Biochemist: The target is a bacterial type VII secretion system protein EssD-like domain-containing protein.

Target sequence: MPSYPMLAQYLAVVPAGSGESGFAPQIIPYLTDIWLREYFARVRKCDVVEVPIDRFTYLFDIEPGRLIAAWGVSRGKHSAPRPASRMKGHPKGGGADTHRGHAIAHTLGGGTDINLVPQLGSVNVGAFRVLEKEAVATPGALYFTHFIYRGARDQRASWVEQGLLVPGRAPKVTLHGN

Starting minibinder: RLTVIEALRLVLGDPDLDFRRLADGRYVAASAEADYVASAEPDIGLLTTNIRLPDGTIVTLYHFDADADIEID

Computed backbone of the complex, before any changes:
Amino acid sequence: MPSYPMLAQYLAVVPAGSGESGFAPQIIPYLTDIWLREYFARVRKCDVVEVPIDRFTYLFDIEPGRLIAAWGVSRGKHSAPRPASRMKGHPKGGGADTHRGHAIAHTLGGGTDINLVPQLGSVNVGAFRVLEKEAVATPGALYFTHFIYRGARDQRASWVEQGLLVPGRAPKVTLHGN
Amino acid sequence: RLTVIEALRLVLGDPDLDFRRLADGRYVAASAEADYVASAEPDIGLLTTNIRLPDGTIVTLYHFDADADIEID
């Protein structure tokens, strides 16, 4: 499971109101390096794309078609209609007990396609939804999800980390079983 | 299974995006400015390629192989 020993120190110097530019020079590279190195420890060969789509950025493992992480800065509640998915059959690995979860909530501006992940119906949506709502209420905060897989071939993450980084506050990072 | 190029077109929502494979295995957008930055971490087998799309968006491709020697000329 990842550890973020520098996160509080790096967050402490992010200026209030800086938006994406405040997180980009230090926090974003810090997080993505940790996430990728943890992933590479479990997946010995892979091709991962880091791609910005709208206001959010995604780490996506191309071959299995599975999401590693998603992040972006909240701009408050998003009210535009949901777009139709272009990735037919995605996400894979659904069973009778799984749903198409959003890595970035639609109310934060998350879309479909690579933003959709397999989510167990038994996932604790109470705490997960609370932090999503807090992110919507906190423009300027960096929100992220990080999906942790047991091995190279799993389609559903076994855990999801959820983070909310607000300039001037302590970081919030929570781990949920999936 | 999708090829890397097919996956990028799908992920980016641009089925007409054209990519060219370089001799060293990197992909470049044939329709984009050639602002490609590559780095190698041979001890861990990682090749990172930044690709600038025509709209200015940067896409980064991480090619990882724990057993490979990766060199950049």

Structural biologist: Every structure and change in binding here is predicted, not measured.

Biochemist: What do V59I, T60I and I44G do to binding? On the binder's fifth strand, Val59 grazes target Val49, Glu50 and Val51, and Thr60 pairs backbones with Glu50. Loop residue Ile44 brushes target Arg37.

Structural biologist: Nothing notable; predicted binding holds steady, so the starting design remains the parent. Ile59 rests against target Val51 and Ile60 against Glu50, but Gly44 makes no lasting contact and binder Glu41 loses its salt bridge to target Arg37. These effects may cancel.

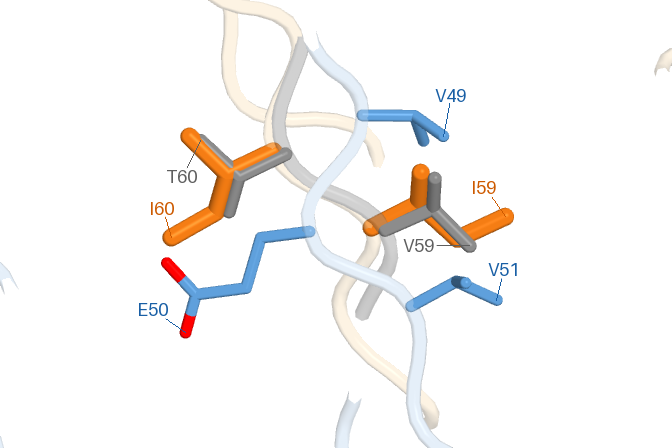
T60I and V59I beside target Val49, Glu50 and Val51, with old side chains gray, new ones orange and target residues blue. In every panel, a dashed line is a polar contact in that particular model; the text counts only contacts that most of the models share.

Biochemist: Binder Phe64, on that strand, touches target Phe40, Arg44 and Cys46. Does F64Y with T60I retain, exceed or fall short of the parent's binding?

Structural biologist: It is predicted to retain it, and the parent stays. Tyr64 keeps the same neighbors, and Ile60's added contact with target Glu50 brings no evident benefit.

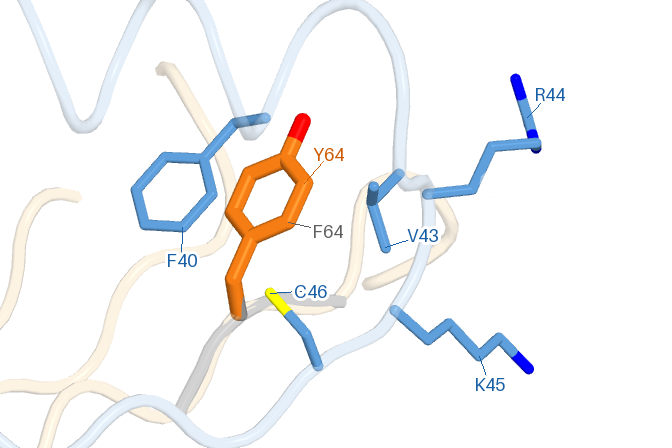
F64Y beside target Phe40, Arg44 and Cys46.

Biochemist: Binder Tyr62 touches target Leu36 and Val48 and hydrogen-bonds to Glu50, while loop residue Ala66 meets target Arg44. Is the Y62W, A66Y design a stronger binder?

Structural biologist: No, it's predicted to be weaker. Both replacements keep the old contacts, which leaves the loss unexplained.

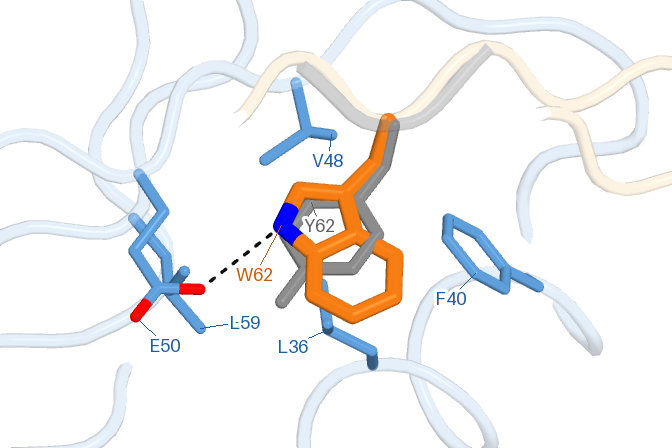
Y62W beside target Leu36, Val48 and Glu50.

Biochemist: Ala7, in the binder's first helix, lies against target Ile62. How does A7R bind compared with the parent?

Structural biologist: It is predicted to bind more tightly, so it becomes the parent. Arg7 still touches target Ile62 and hydrogen-bonds to the backbone there and at Glu63, which may outweigh the like charge of target Lys92 nearby. Binder Tyr27 also gains a hydrogen bond to target Asp47.

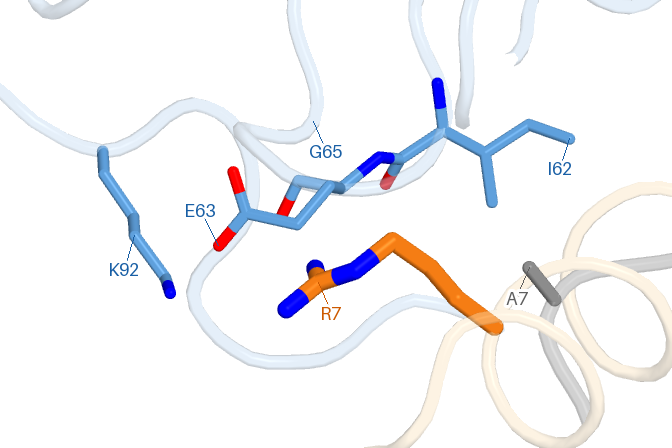
A7R beside target Ile62, Glu63 and Lys92.

Biochemist: Are L8F, E41R and L46I together a gain or a loss? The binder's helical Leu8 touches target Val49; on its strands, Glu41 pairs with target Arg37 and Leu46 meets target Phe40.

Structural biologist: A predicted loss. Phe8 additionally reaches target Ile62 and Ile46 keeps its partner, but Arg41 puts a positive charge beside target Arg37. Repulsion is a plausible cause, though it isn't isolated.

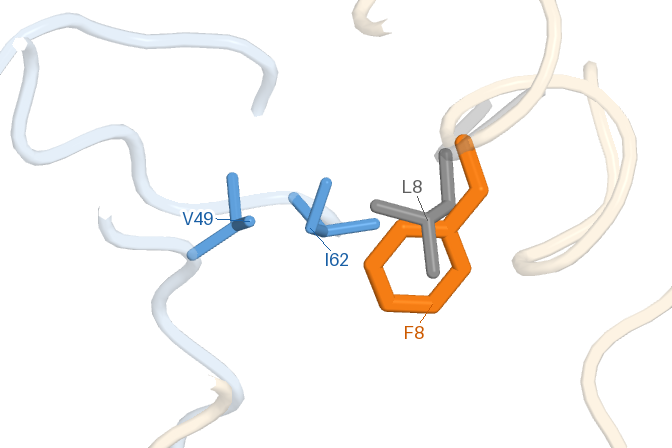
L8F beside target Val49 and Ile62.

Biochemist: Which is predicted to bind more tightly, the parent or T60K with F64Q? Binder Thr60 lies against target Glu50, and Phe64 against target Phe40, Arg44 and Cys46.

Structural biologist: The parent, by a wide predicted margin. Lys60 keeps the old contacts. Gln64 hydrogen-bonds to the target's Lys45 backbone but loses Cys46, and binder Asp65 and Ala66 lose contacts too. The ring may help seat this end of the strand.

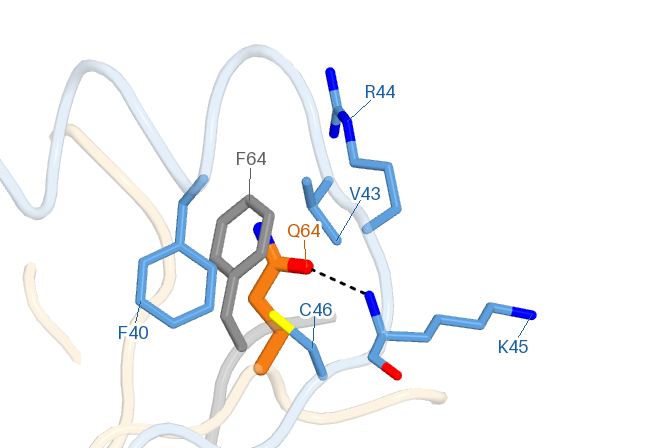
F64Q beside target Phe40, Lys45 and Cys46.

Biochemist: At those same binder positions, what do T60F and F64Q do to binding?

Structural biologist: They greatly weaken predicted binding. Phe60 stays against target Glu50, and Gln64 makes backbone hydrogen bonds with target Lys45 and Cys46, yet binder residues 65 to 67 lose interactions with target Lys45 and Arg44. Suspicion falls on the shared F64Q, although it never appears alone.

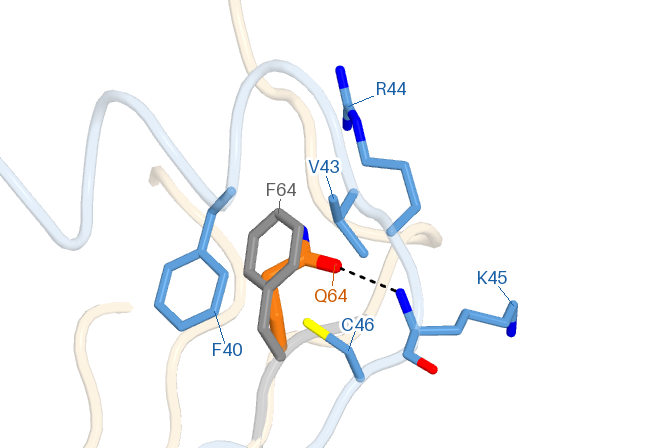
F64Q beside target Arg44, Lys45 and Cys46.

Biochemist: Binder Leu61 touches target Val49, next to Thr60's partner, Glu50. Does T60I with L61R retain, exceed or fall short of the parent's binding?

Structural biologist: It exceeds it in the prediction, and both mutations carry forward. The old contacts at these positions persist, and Arg61 adds a salt bridge to target Asp47, although binder Val4 and Arg7 let go of target Ile62. Earlier designs containing T60I show no gain, so the new charge pair is the likelier contributor.

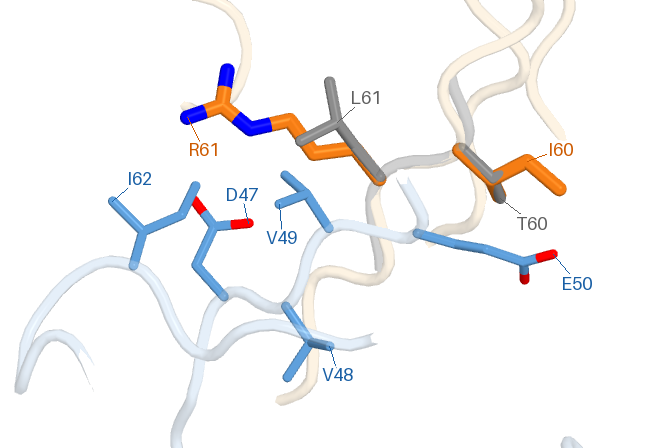
T60I and L61R beside target Asp47, Val49 and Glu50.

Biochemist: Is Y62A with F64N a stronger binder? The binder's Tyr62 ring covers target Leu36 and Val48, and its Phe64 ring meets target Phe40, Arg44 and Cys46.

Structural biologist: No, it's predicted to be far weaker. The binder cannot be placed reliably, so its new contacts are unknown. Removing both rings probably strips away much of the nonpolar interface.

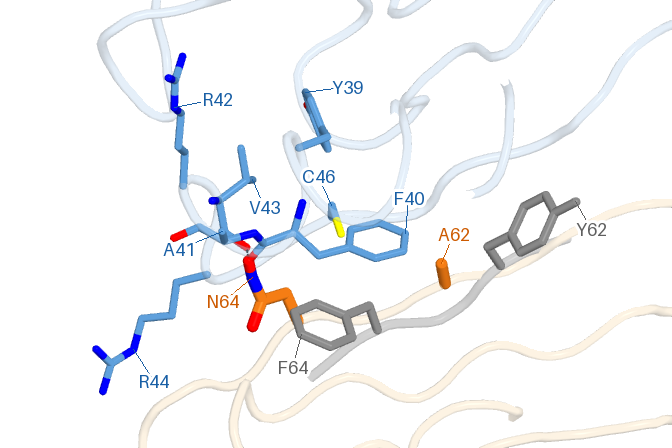
F64N and Y62A with target Phe40, Arg44 and Cys46.

Biochemist: How does a design with R20E, F64Y and I70V bind compared with the parent? Binder Phe64 has those same partners, while Arg20, on the first strand, and Ile70, in a loop, have no lasting ones.

Structural biologist: It is modelled to bind more tightly, and all three mutations enter the parent. Tyr64 hydrogen-bonds to the target's Phe40 backbone and adds contacts with Val43 and Lys45; binder Glu20 and Val70 stay off the interface. The hydroxyl may help, but F64Y with T60I brings no gain in the starting design, so the other changes may matter.

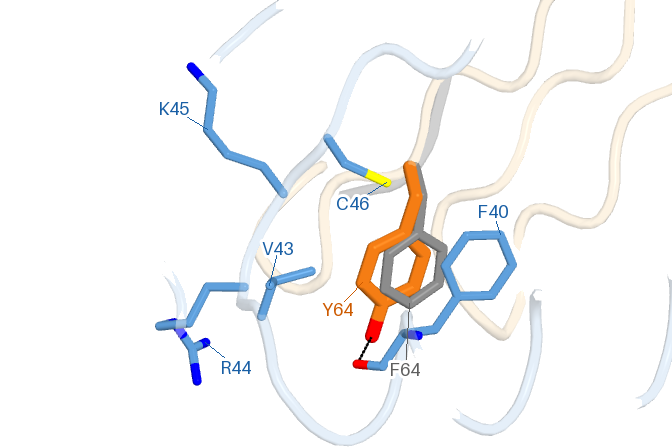
F64Y beside target Phe40, Val43 and Lys45.

Biochemist: Binder Glu41 and loop residue Asp67 form salt bridges with target Arg37 and Arg44, respectively. Is E41Y with D67L a gain or a loss, in your view?

Structural biologist: Seemingly a large loss, going by the prediction. Neither replacement holds on to the target, and binder Tyr64 loses side-chain contacts with target Val43, Lys45 and Cys46. The acids probably help by complementing the target's arginines.

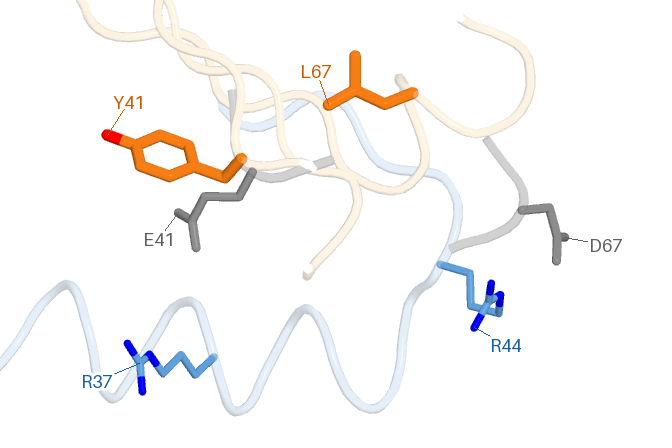
E41Y and D67L with target Arg37 and Arg44.

Biochemist: Binder Arg61 pairs with target Asp47 and leans on Val49. Which is expected to bind more tightly, R61H or the parent?

Structural biologist: The parent is predicted to, by far. His61 hydrogen-bonds to target Asp47 but loses the salt bridge and the Val49 contact. Binder His63 and Tyr64 also lose contacts, though the first helix regains some. Histidine, shorter and mostly neutral, probably lacks the reach and charge that suit this spot.

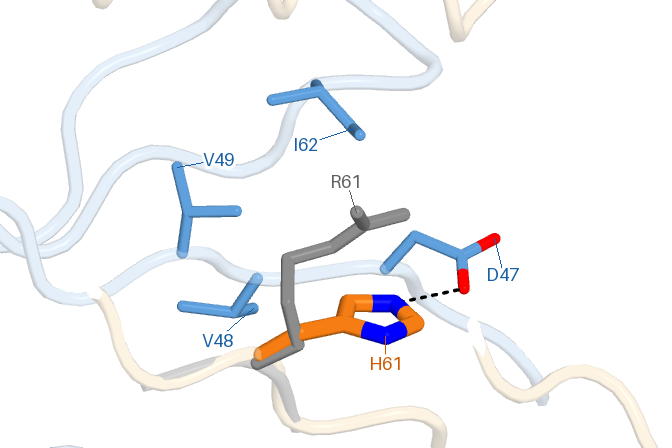
R61H beside target Asp47 and Val49.

Biochemist: What does I44E do to binding? Binder Ile44 only skims target Arg37.

Structural biologist: Nothing notable in the model, so the parent stands. Despite its complementary charge, Glu44 finds no stable partner, and binder Glu41 loses its bridge to target Arg37.

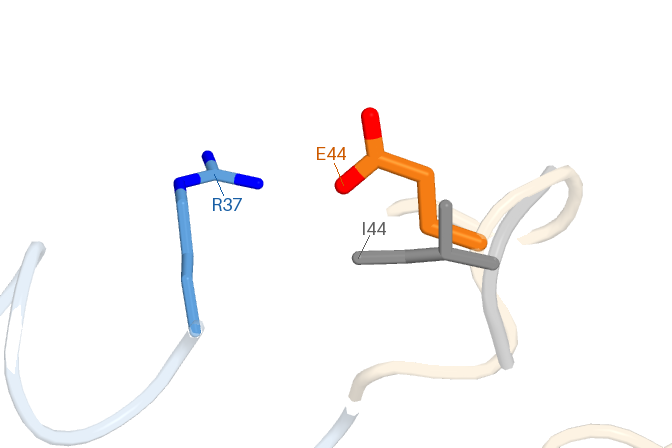
I44E with target Arg37.

Biochemist: D67N changes the binder acid paired with target Arg44. Does it retain, exceed or fall short of the parent's binding?

Structural biologist: It is expected to retain it, and isn't carried forward. Asn67 merely grazes target Arg44, suggesting that this salt bridge is dispensable on its own.

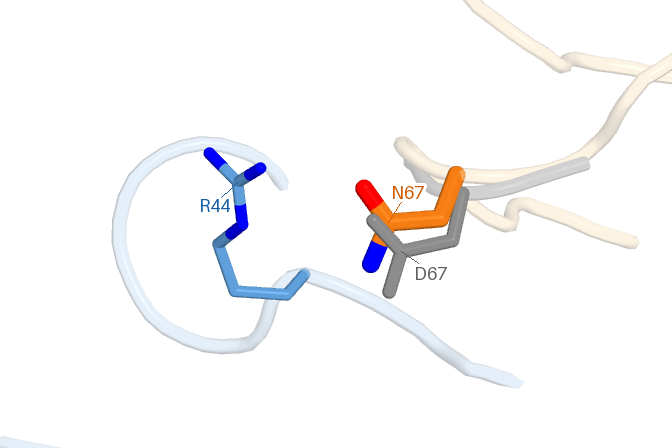
D67N with target Arg44.

Biochemist: Is E41W with D65Q a stronger binder? Binder Glu41 pairs with target Arg37, and Asp65, on the fifth strand, touches target Lys45.

Structural biologist: No, it's predicted to bind about as well, leaving the parent unchanged. Gln65 stays against target Lys45, while Trp41 has no lasting contact. The bridge to target Arg37 also looks dispensable, so the E41Y, D67L result may reflect losing both bridges together, or those particular replacements.

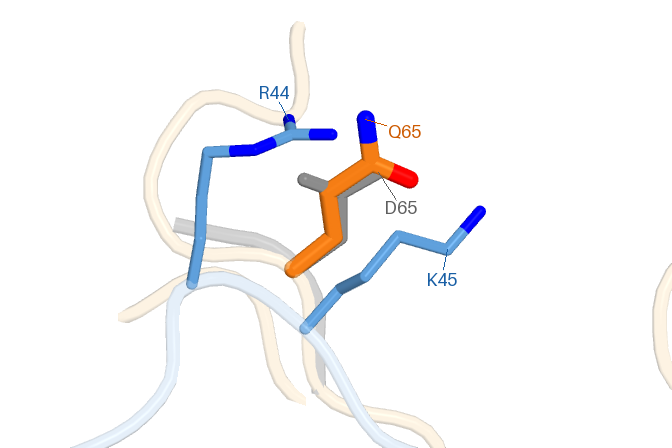
D65Q beside target Arg44 and Lys45.

Biochemist: How does R61K with A66V compare with the parent? Binder Arg61 engages target Asp47 and Val49, and Ala66 pairs backbones with target Arg44.

Structural biologist: Its computed binding is much the same, and the parent stays. Both replacements keep those contacts, though binder Val59 slips off target Val51. Lysine preserves the salt bridge that histidine loses, supporting a preference for a long, positive side chain.

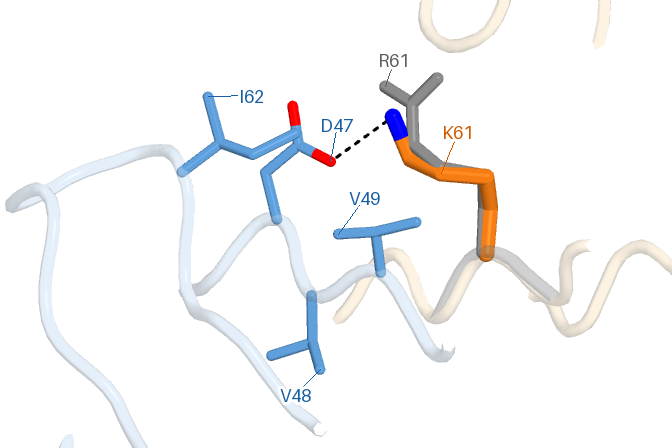
R61K beside target Asp47 and Val49.

Biochemist: Would you call I44E, I60F and H63Y together a gain or a loss? Binder Ile44 brushes target Arg37, Ile60 lies along target Glu50, and His63 hydrogen-bonds to target Asp47.

Structural biologist: A large predicted loss, with no dependable arrangement of the complex from which to read contacts. I44E alone is neutral, so the bulkier strand residues are the likelier cause, but their effects can't be separated.

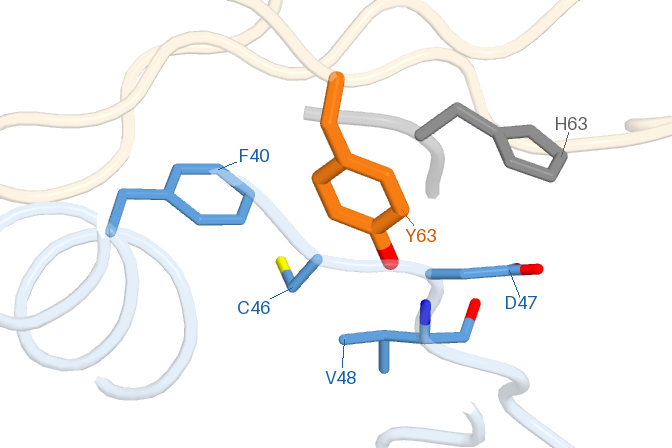
H63Y, laid onto the parent's pose, beside target Cys46, Asp47 and Val48.

Biochemist: Which is predicted to bind more tightly, the parent or a design with V11T, I60T and Y64F? The binder's helical Val11 now has no stable contact, Ile60 touches target Glu50, and Tyr64 meets target Phe40 and Val43 through Cys46.

Structural biologist: The prediction favors the parent. Thr11 stays unengaged, Thr60 keeps only its backbone bond, and Phe64 loses the hydrogen bond to target Phe40 along with the Val43 and Lys45 contacts. That fits a contribution from binder Ile60 and Tyr64 without isolating either.

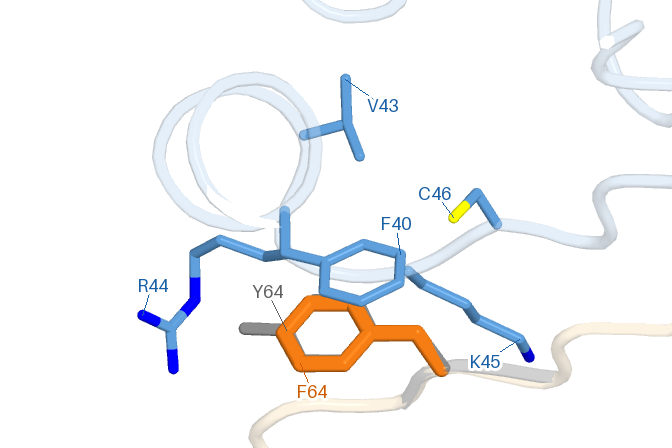
Y64F beside target Phe40, Val43 and Lys45.

Biochemist: Which design is best overall?

Structural biologist: The one carrying A7R, R20E, T60I, L61R, F64Y and I70V. It is predicted to bind far better than the start, with a confidently modelled interface.

Its sequence: RLTVIERLRLVLGDPDLDFERLADGRYVAASAEADYVASAEPDIGLLTTNIRLPDGTIVIRYHYDADADVEID

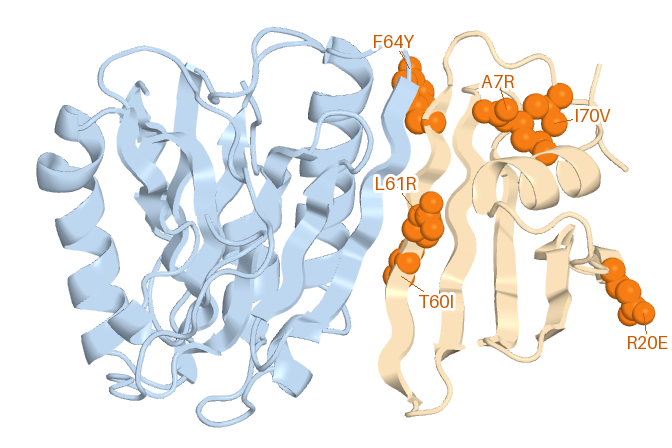
The final complex, with the target pale blue, the binder pale orange and side chains that differ from the start as orange spheres.

Biochemist: What does this target want from a binder?

Structural biologist: The predictions favor a strand and adjoining loop whose backbone, at binder positions 60, 62, 64 and 66, pairs with target Glu50, Val48, Cys46 and Arg44. Along it they favor a long, positive side chain at 61, arginine or lysine, to reach target Asp47 while touching Val49. They also favor aromatic rings: tyrosine at 62 against target Leu36 and Val48, and tyrosine or phenylalanine at 64 against target Phe40, with tyrosine perhaps better in the final setting. Isoleucine fits at 60. Arginine at 7 helps when introduced, though its contacts don't persist in the final model.

The predictions argue against histidine at binder position 61 and, from combined mutations only, against removing the ring at 64, placing a positive charge at 41, or dropping the acids at 41 and 67 together. Designs with larger rings at 60, 62 or 63 also fare worse, always alongside other changes, so added bulk on this strand calls for caution.